# Tuning an antibody Fv against a DUF6634 family protein

The target is a DUF6634 family protein from Phyllobacteriaceae.

Target sequence: GSLPEELAGVEPPILDRWAPAFGNNVFLVGLSTGHPKLIGENRLISTSELMLVSEDQTWARTLSRWYRLGREVSRTELDG

Starting Fv (each chain numbered sequentially; H: marks heavy-chain residues, L: light-chain residues, and no prefix the target's): VH: QVQLKQSDAELVKPGASVKISCKASGYTFTDHIMHWVKQKPEQGLDWIGYIYPDNGKTKYNEKFKDKVTLTADKSSSTASMHLNSLTSEDSAVYFCKREHYFHEYWGQGTTLTVSS VL: DILMTQSHKFMSTSVGDRVSITCKASQDIEHLLAWYQQKPGRSPKVLIYSEDVRYTGVPDRFTGSGSGTDFTLTISNVQSEDLTDYFCQQDYDDPITFGVGTKLELK

A model of the two together, with the target as the first chain:
């Protein structure tokens, strides 16, 4: 999917090797690059509440921002 | 099961260098970042930095950048921290910690004592 | 650096009580706060991450709350094994920083 127009001119951070996580709400964990506040490459983060994921899992919207999704975490990486 | 086994306690003289190792087992060593943390009894915990074993990329707390060098050896699944020019301020317990989404593991700690 | 302040170095309690340990960040860190437990001579163990999410295997009596700058770890029905040290940690900005800890002691 493509990035919605309201974010034109602002590149969303990339969340790679991501997985869903479950607290009071559903959120994502993954390796962030290009986050405007959580500076660094491939930085392990937890997002705010997950609101929307594209059908092809290439984009997600959390309460706070859009993310470009990389690959989903592998079973070995998650279970290890 | 995941284990991080650190090298034995060290007693060293000021001005020397030391290497503290952290051998990983029970998971794919190159999949996860390894952090290092310093703990002094009265000053709490200080984050030293990390290394990504897959490509050797490091990030250091500015406080430690001239003191510490982090390395990782894929063939032995071992992360290492080299400390140079030791002073009494370097006396502490040092931990390695594997970064993971849901399964954070710490080494048992290595006590470094810098004394004459 | 973001300063994490735990205002009480020591707190006294009894088995069965409810106790709250506080942590204040020097700036807004959103939800990116973790709580650790550390027993003497042992490595730290994570209890809570993302402000209020219990780590796998952590009993329900441990609850995280707060946001922004003011955070609380609440222990309901305190058990004898809970009488140890607790640290907060932020991972909002580099360098990662920790509170100096609160030791929970028997009254």
């Amino acid at each position: 999917g493509s990035l919605p127009e309201e974010l034109a001119g602002v590149e969303p951070p990339i969340l790679d090797r991501w997985a869903p996580a479950f607290g009071n709400n559903v959120f994502l964990v993954g390796l962030s690059t290009g986050h405007p506040k959580l500076i660094g490459e491939n930085r392990l983060i937890s997002t705010s509440e997950l609101m929307l994921v594209s059908e092809d899992q290439t984009w997600a919207r959390t309460l706070s921002r859009w993310y470009r999704l990389g690959r989903e975490v592998s079973r070995t990486e998650l279970d290890g | 099961q995941v284990q991080l086994k650190q090298s034995d306690a060290e007693l060293v003289k000021p001005g020397a260098s030391v290497k503290i190792s952290c051998k990983a087992s029970g998971y794919t060593f190159t999949d996860h970042i390894m952090h290092w943390v310093k703990q002094k009894p009265e000053q709490g915990l200080d984050w030293i930095g990390y290394i990504y074993p897959d490509n050797g990329k490091t990030k250091y707390n500015e406080k430690f950048k001239d003191k510490v060098t982090l390395t990782a050896d894929k063939s032995s699944s071992t992360a290492s921290m080299h400390l140079n020019s030791l002073t009494s301020e370097d006396s502490a317990v040092y931990f390695c910690k594997r970064e993971h989404y849901f399964h954070e593991y710490w080494g048992q700690g290595t006590t470094l004592t810098v004394s004459s | 650096d973001i300063l994490m302040t735990q205002s009480h170095k020591f707190m006294s309690t009894s088995v069965g009580d409810r106790v709250s340990i506080t942590c204040k960040a020097s700036q807004d860190i959103e939800h990116l706060l973790a709580w650790y437990q550390q027993k003497p001579g042992r490595s730290p163990k994570v209890l809570i991450y993302s402000e209020d999410v219990r780590y796998t295997g952590v009993p329900d009596r441990f609850t995280g709350s707060g946001s922004g700058t003011d955070f609380t770890l609440t222990i309901s029905n305190v058990q004898s094994e809970d009488l140890t040290d607790y640290f907060c940690q932020q991972d909002y900005d580099d360098p990662i920083t920790f509170g100096v800890g609160t030791k929970l002691e028997l009254k």

Every structure here was predicted, and every binding verdict was calculated from those models rather than measured.

## H:T28I + H:Y101F

H:T28I + H:Y101F was predicted to bind worse than the starting design. In that parent, H:T28 only grazed T76, but H:Y101 in CDR-H3 lay against R17, V29, L44 and V73 and hydrogen-bonded to the R17 backbone. Phenylalanine lacks the hydroxyl for that bond, a plausible cost, though the mutant could not be placed reliably.

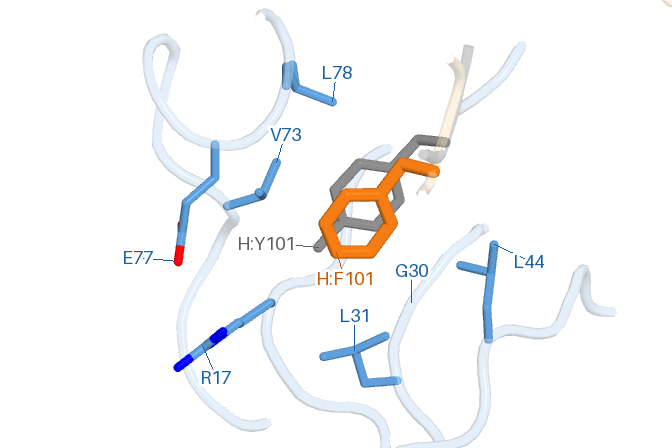
H:Y101F near R17, L44 and V73, with the old side chain gray, the new one orange and target residues blue. The close-ups each come from a single predicted structure, whose polar contacts are dashed; the discussion ignores those that don't recur across predictions.

## H:H100G + L:D91S

Predicted affinity fell with H:H100G + L:D91S. H:H100 had rested on L78 and hydrogen-bonded to the backbone of helical E77 and L78, whereas glycine merely brushed L44. In CDR-L3, L:S91 kept a backbone hydrogen bond to R43 but lost the aspartate's salt bridge. Either loss could have mattered.

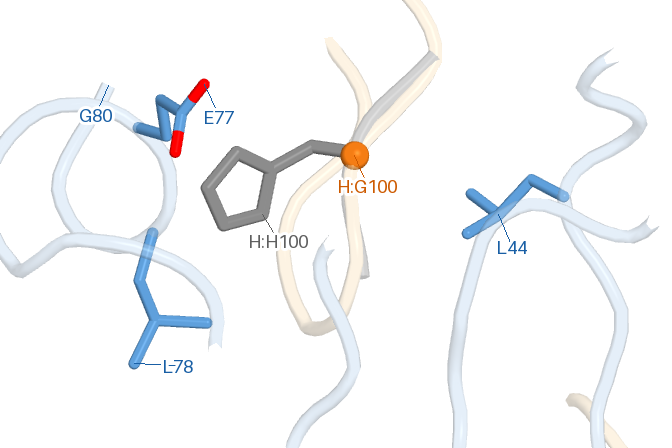
H:H100G with L44, E77, L78 and G80.

## L:S50D

L:S50D alone was expected to reduce affinity sharply. The CDR-L2 serine had hydrogen-bonded to S46. The mutant's pose was uncertain, but a charged carboxylate may be hard to accommodate between S46 and the hydrophobic F27.

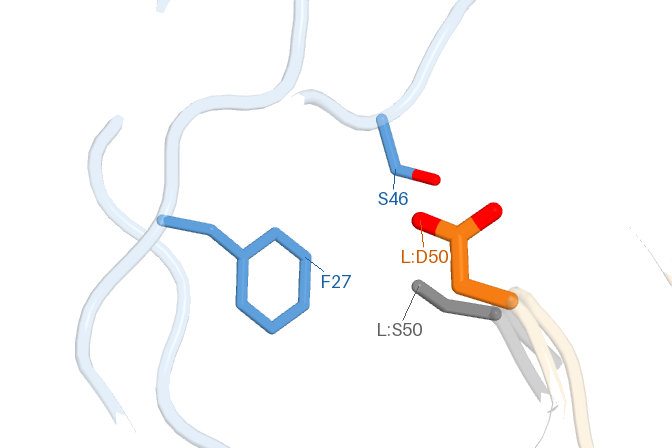
L:S50D laid onto the parent's pose, beside F27 and S46.

## L:D94E

With L:D94E, predicted binding was essentially unchanged, and the parent was kept. The aspartate's salt bridge to R43 disappeared, and the longer glutamate found no lasting partner, while L:S50 gained contact with F27. That bridge appeared dispensable.

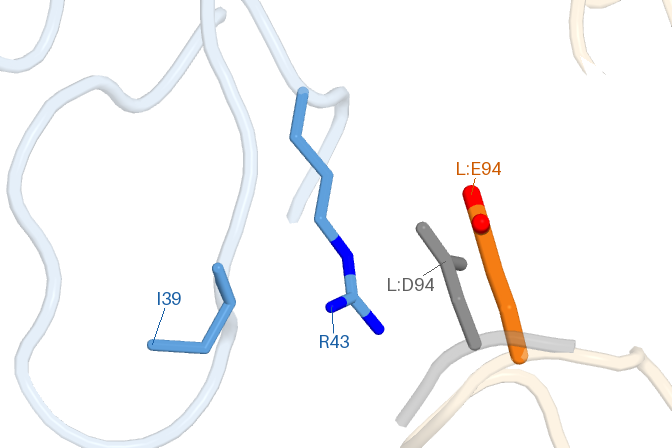
L:D94E near I39 and R43.

## H:Y101V + H:H103Y

H:Y101V + H:H103Y scored below the parent in predicted binding. H:H103 had only skimmed L78, D79 and G80. Valine can offer neither tyrosine's reach nor its hydrogen bond to R17, a likely explanation that the mutant's unreliable model could not confirm.

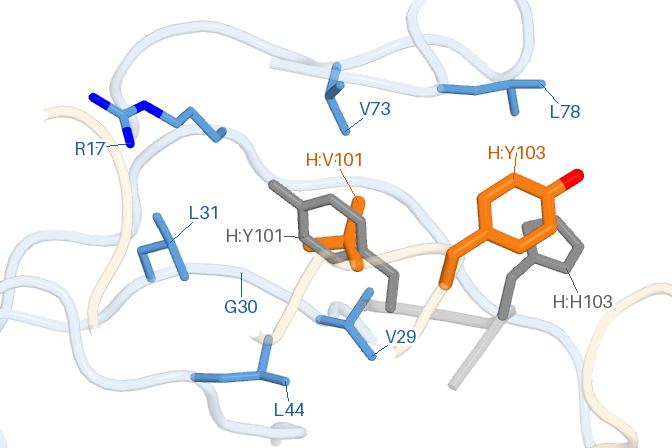
H:Y101V + H:H103Y with R17, V29, L44 and L78.

## H:Y101R + L:D93Y

Predicted binding was greatly reduced by H:Y101R + L:D93Y, and no dependable pose emerged. L:D93 had made just glancing contact with R43. Arginine at H:101 would bring positive charge beside R17 and into a largely hydrophobic patch, probably a poor match.

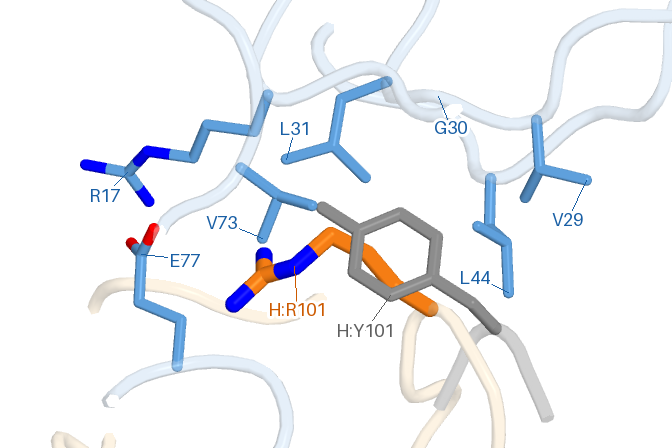
H:Y101R near R17, V29, L44 and V73.

## H:R98F + L:Y92S

H:R98F + L:Y92S was predicted to bind worse. H:R98's hydrogen bond to the G80 backbone vanished, and L:92 traded aromatic packing against K37 and L38 for a hydrogen bond to the K37 backbone. The binder shifted, with CDR-H1 losing packing against E77 and G80. New contacts, including an H:E99 salt bridge to R43, apparently did not compensate.

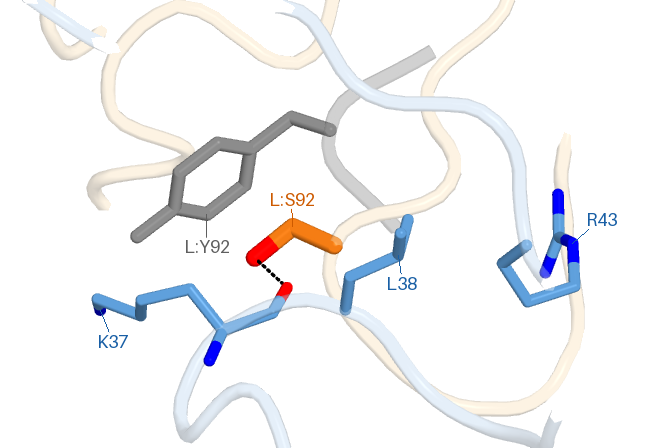
L:Y92S with K37, L38 and R43.

## H:E99D + H:Y101L

H:E99D + H:Y101L lowered predicted affinity. Both original residues had leaned on L44. Aspartate is shorter than glutamate, and leucine lacks tyrosine's ring and hydroxyl, so both may have loosened this patch. The new contacts were too uncertain to read.

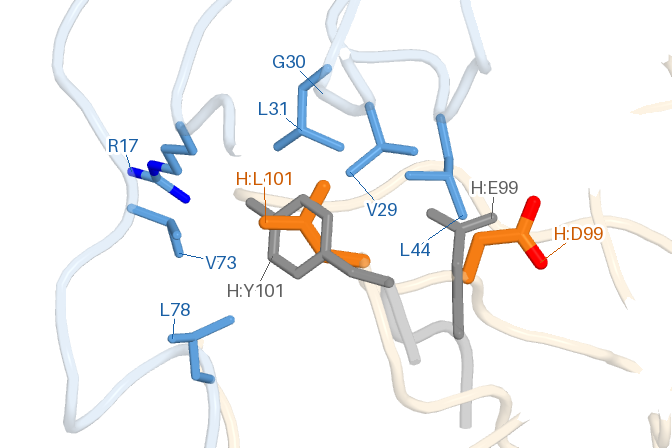
H:E99D + H:Y101L around R17, V29 and L44.

## L:V53A + L:D93S

Predicted binding was improved by L:V53A + L:D93S, which became the parent. L:A53 kept valine's contact with F27 but left G23, while L:93 went from grazing R43 to grazing I39. L:S50 gained packing against F27, L:D52 against N24 and L:L32 against S46, although the L:S50–S46 and L:D91–R43 hydrogen bonds were lost. Alanine may have let CDR-L2 settle closer, but neither substitution was tested alone.

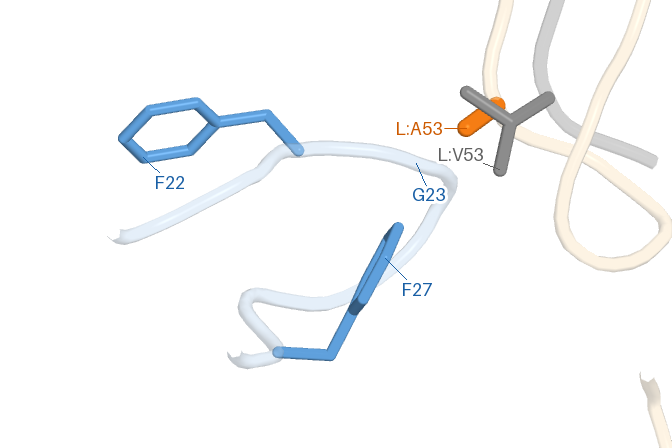
L:V53A beside F22, G23 and F27.

## H:R98G + H:Y101L

H:R98G + H:Y101L was predicted to bind far worse, and its placement was doubtful. In this parent H:R98 had no persistent target contact, while H:Y101 also reached A19 and L78. Losing that broad contact was a likely cost, and glycine may additionally have loosened the base of CDR-H3.

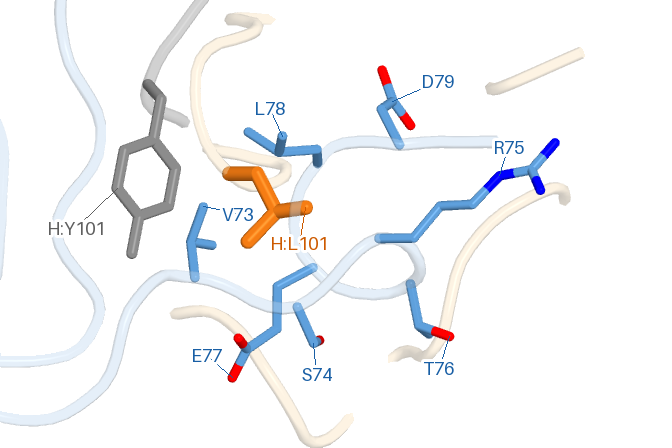
H:Y101L laid onto the parent's pose, with V73, E77 and L78.

## L:P95T

Predicted affinity rose with L:P95T, and it was carried forward. Neither proline nor threonine consistently touched the target, so the effect was probably indirect, through freeing the CDR-L3 backbone. L:D91 and L:Y92 gained backbone hydrogen bonds to R43, and L:S50 regained its bond to S46. Meanwhile L:D91 and L:D94 lost their R43 salt bridges, and L:L32 left S46.

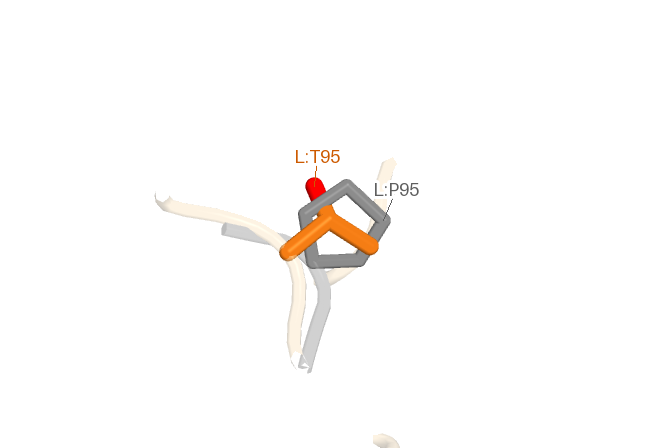
L:P95T, with no target residue close enough to draw.

## H:H32Y + H:Y101L

H:H32Y + H:Y101L scored far below the parent in predicted binding. H:32 in CDR-H1 stayed marginal, brushing E77 before and after. Leucine at H:101 still met V29, L44 and V73, and added G30, but lost both the packing and the hydrogen bond with R17. Hydrophobic contact alone seemed insufficient there, though H:H100 and L:S50 also lost bonds to L78 and S46.

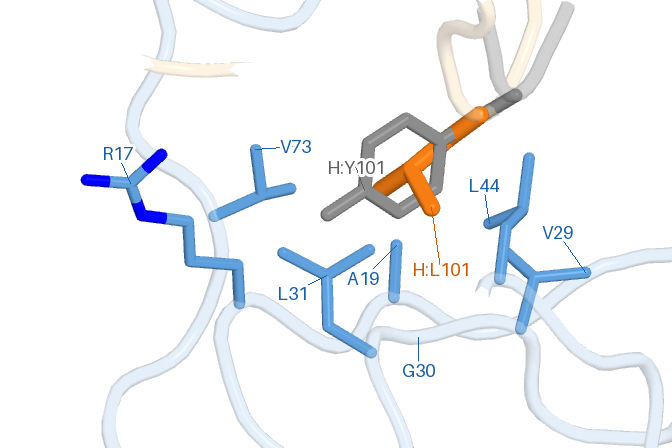
H:Y101L with R17, V29, L44 and V73.

## H:Y27I + L:S93F

A large drop in predicted affinity followed H:Y27I + L:S93F. H:27 in CDR-H1 still touched G80, and L:F93 kept serine's backbone bond to R43 while adding contact with K37. The cost may have lain in CDR-H3, where H:E99 left L44, H:H100 stopped resting on L78, and H:R98 lost the G80 bond it had in this parent.

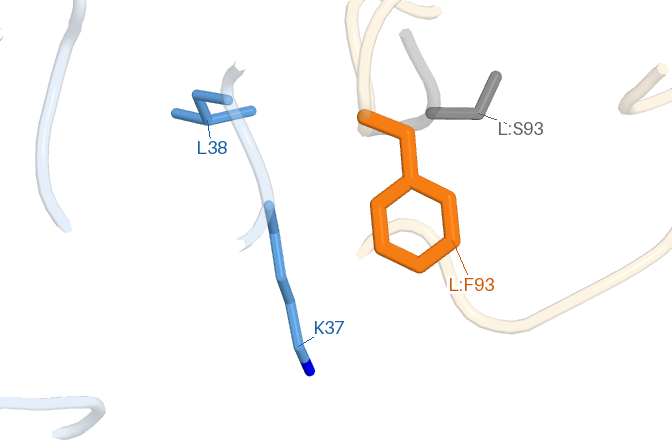
L:S93F near K37 and L38, with the parent laid onto the mutant's pose.

## H:Y27K + L:D91S

H:Y27K + L:D91S was expected to reduce affinity. Lysine preserved the G80 contact, but L:S91 lost the backbone bond to R43. Although L:Y92 gained K37, the same CDR-H3 contacts disappeared as in the previous mutant, hinting that H:Y27 helped support that loop.

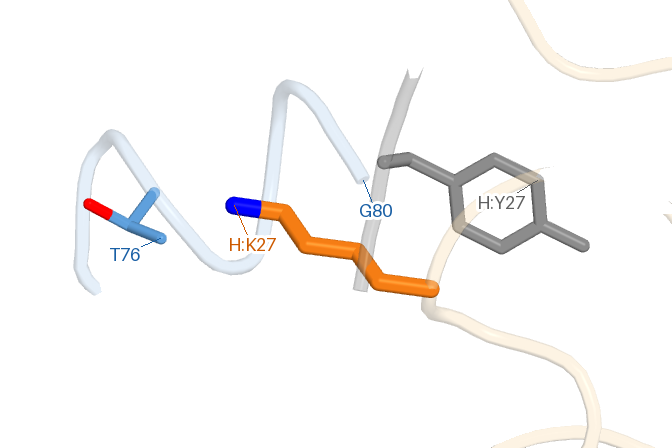
H:Y27K near T76 and G80.

## H:Y101V + L:A53N

H:Y101V + L:A53N reduced predicted binding severely and left the pose unresolved. Valine again removed the ring and hydroxyl that had engaged R17, while a polar asparagine replaced the methyl group lying against F27. Both were plausible liabilities.

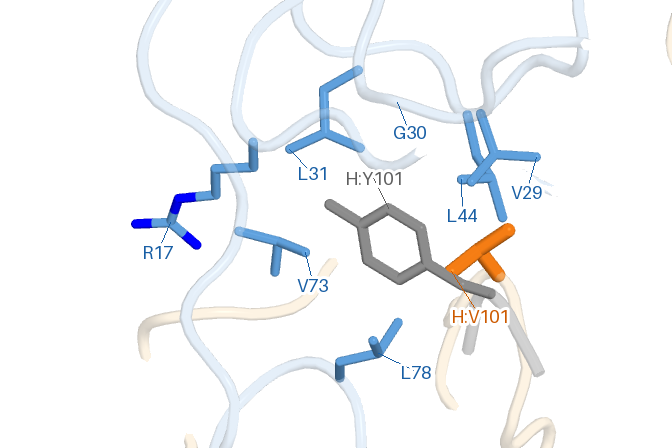
H:Y101V among R17, V29, L44 and V73.

## H:I33N + L:D91S

H:I33N + L:D91S was predicted to bind better and replaced the parent. H:33 in CDR-H1 made no stable target contact either way, and L:S91 kept the backbone bond to R43. Nearby, H:D31 gained a backbone bond to R17 and contact with E77, and H:H32 bonded to the E77 backbone, while H:R98 and H:H100 lost their bonds to G80 and L78. Asparagine may have repositioned CDR-H1, but its contribution was not isolated. Nor could L:D91S be judged alone, having also appeared in weaker-scoring mutants.

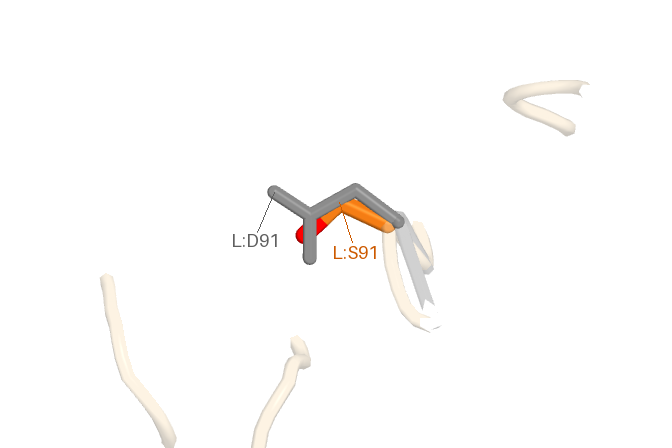
L:D91S, with no target residue close enough to draw.

## What the predictions favor

The best design carried H:I33N + L:V53A + L:D91S + L:D93S + L:P95T. It had a confidently modelled interface and was predicted to bind far better than the start.

Final sequence: VH: QVQLKQSDAELVKPGASVKISCKASGYTFTDHNMHWVKQKPEQGLDWIGYIYPDNGKTKYNEKFKDKVTLTADKSSSTASMHLNSLTSEDSAVYFCKREHYFHEYWGQGTTLTVSS VL: DILMTQSHKFMSTSVGDRVSITCKASQDIEHLLAWYQQKPGRSPKVLIYSEDARYTGVPDRFTGSGSGTDFTLTISNVQSEDLTDYFCQQSYSDTITFGVGTKLELK

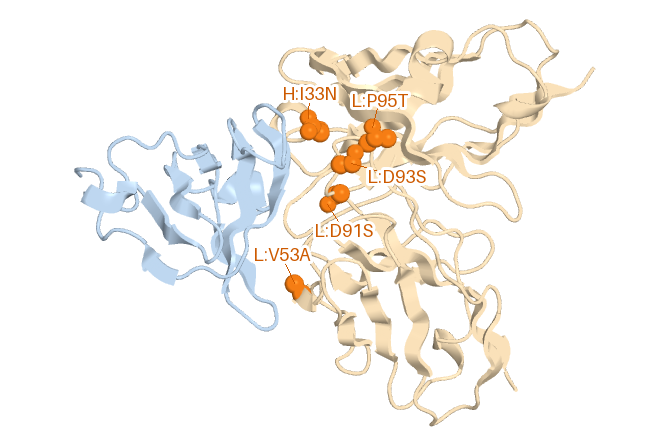
The final complex, with the target pale blue, the binder pale orange and substituted side chains as orange spheres.

The predictions favor a CDR-H3 built around H:Y101, whose ring covered V29, L44 and V73 and whose hydroxyl could reach the R17 backbone. Every mutant replacing it had lower predicted affinity, although each carried a second substitution. Around it, aromatic H:F102 covered A19, A21, V29 and L78, H:E99 lay against L44, and H:H100 held the E77–L78 helix. H:R98 and H:H103 supplied a salt bridge and a hydrogen bond to D79, and H:D31 and H:H32 met E77.

On the light chain, the models favor aromatic L:Y49 and small residues at L:50 and L:53 against F27, with L:S50 bonding to S46 and L:D52 to N24. L:E30 paired with K37, L:H31 bonded to the S46–T47 backbone, and L:L32 and L:Y92 covered L38. R43 was held by the backbone of L:91 to L:93 without needing salt bridges, and threonine was preferred to proline at L:95.

The clearest thing to avoid is aspartate at L:50. On the less direct evidence of paired substitutions, the predictions also discourage replacing H:Y101 or H:Y27, stripping side chains from H:R98, H:H100 or L:Y92, and putting a bulky aromatic at L:93.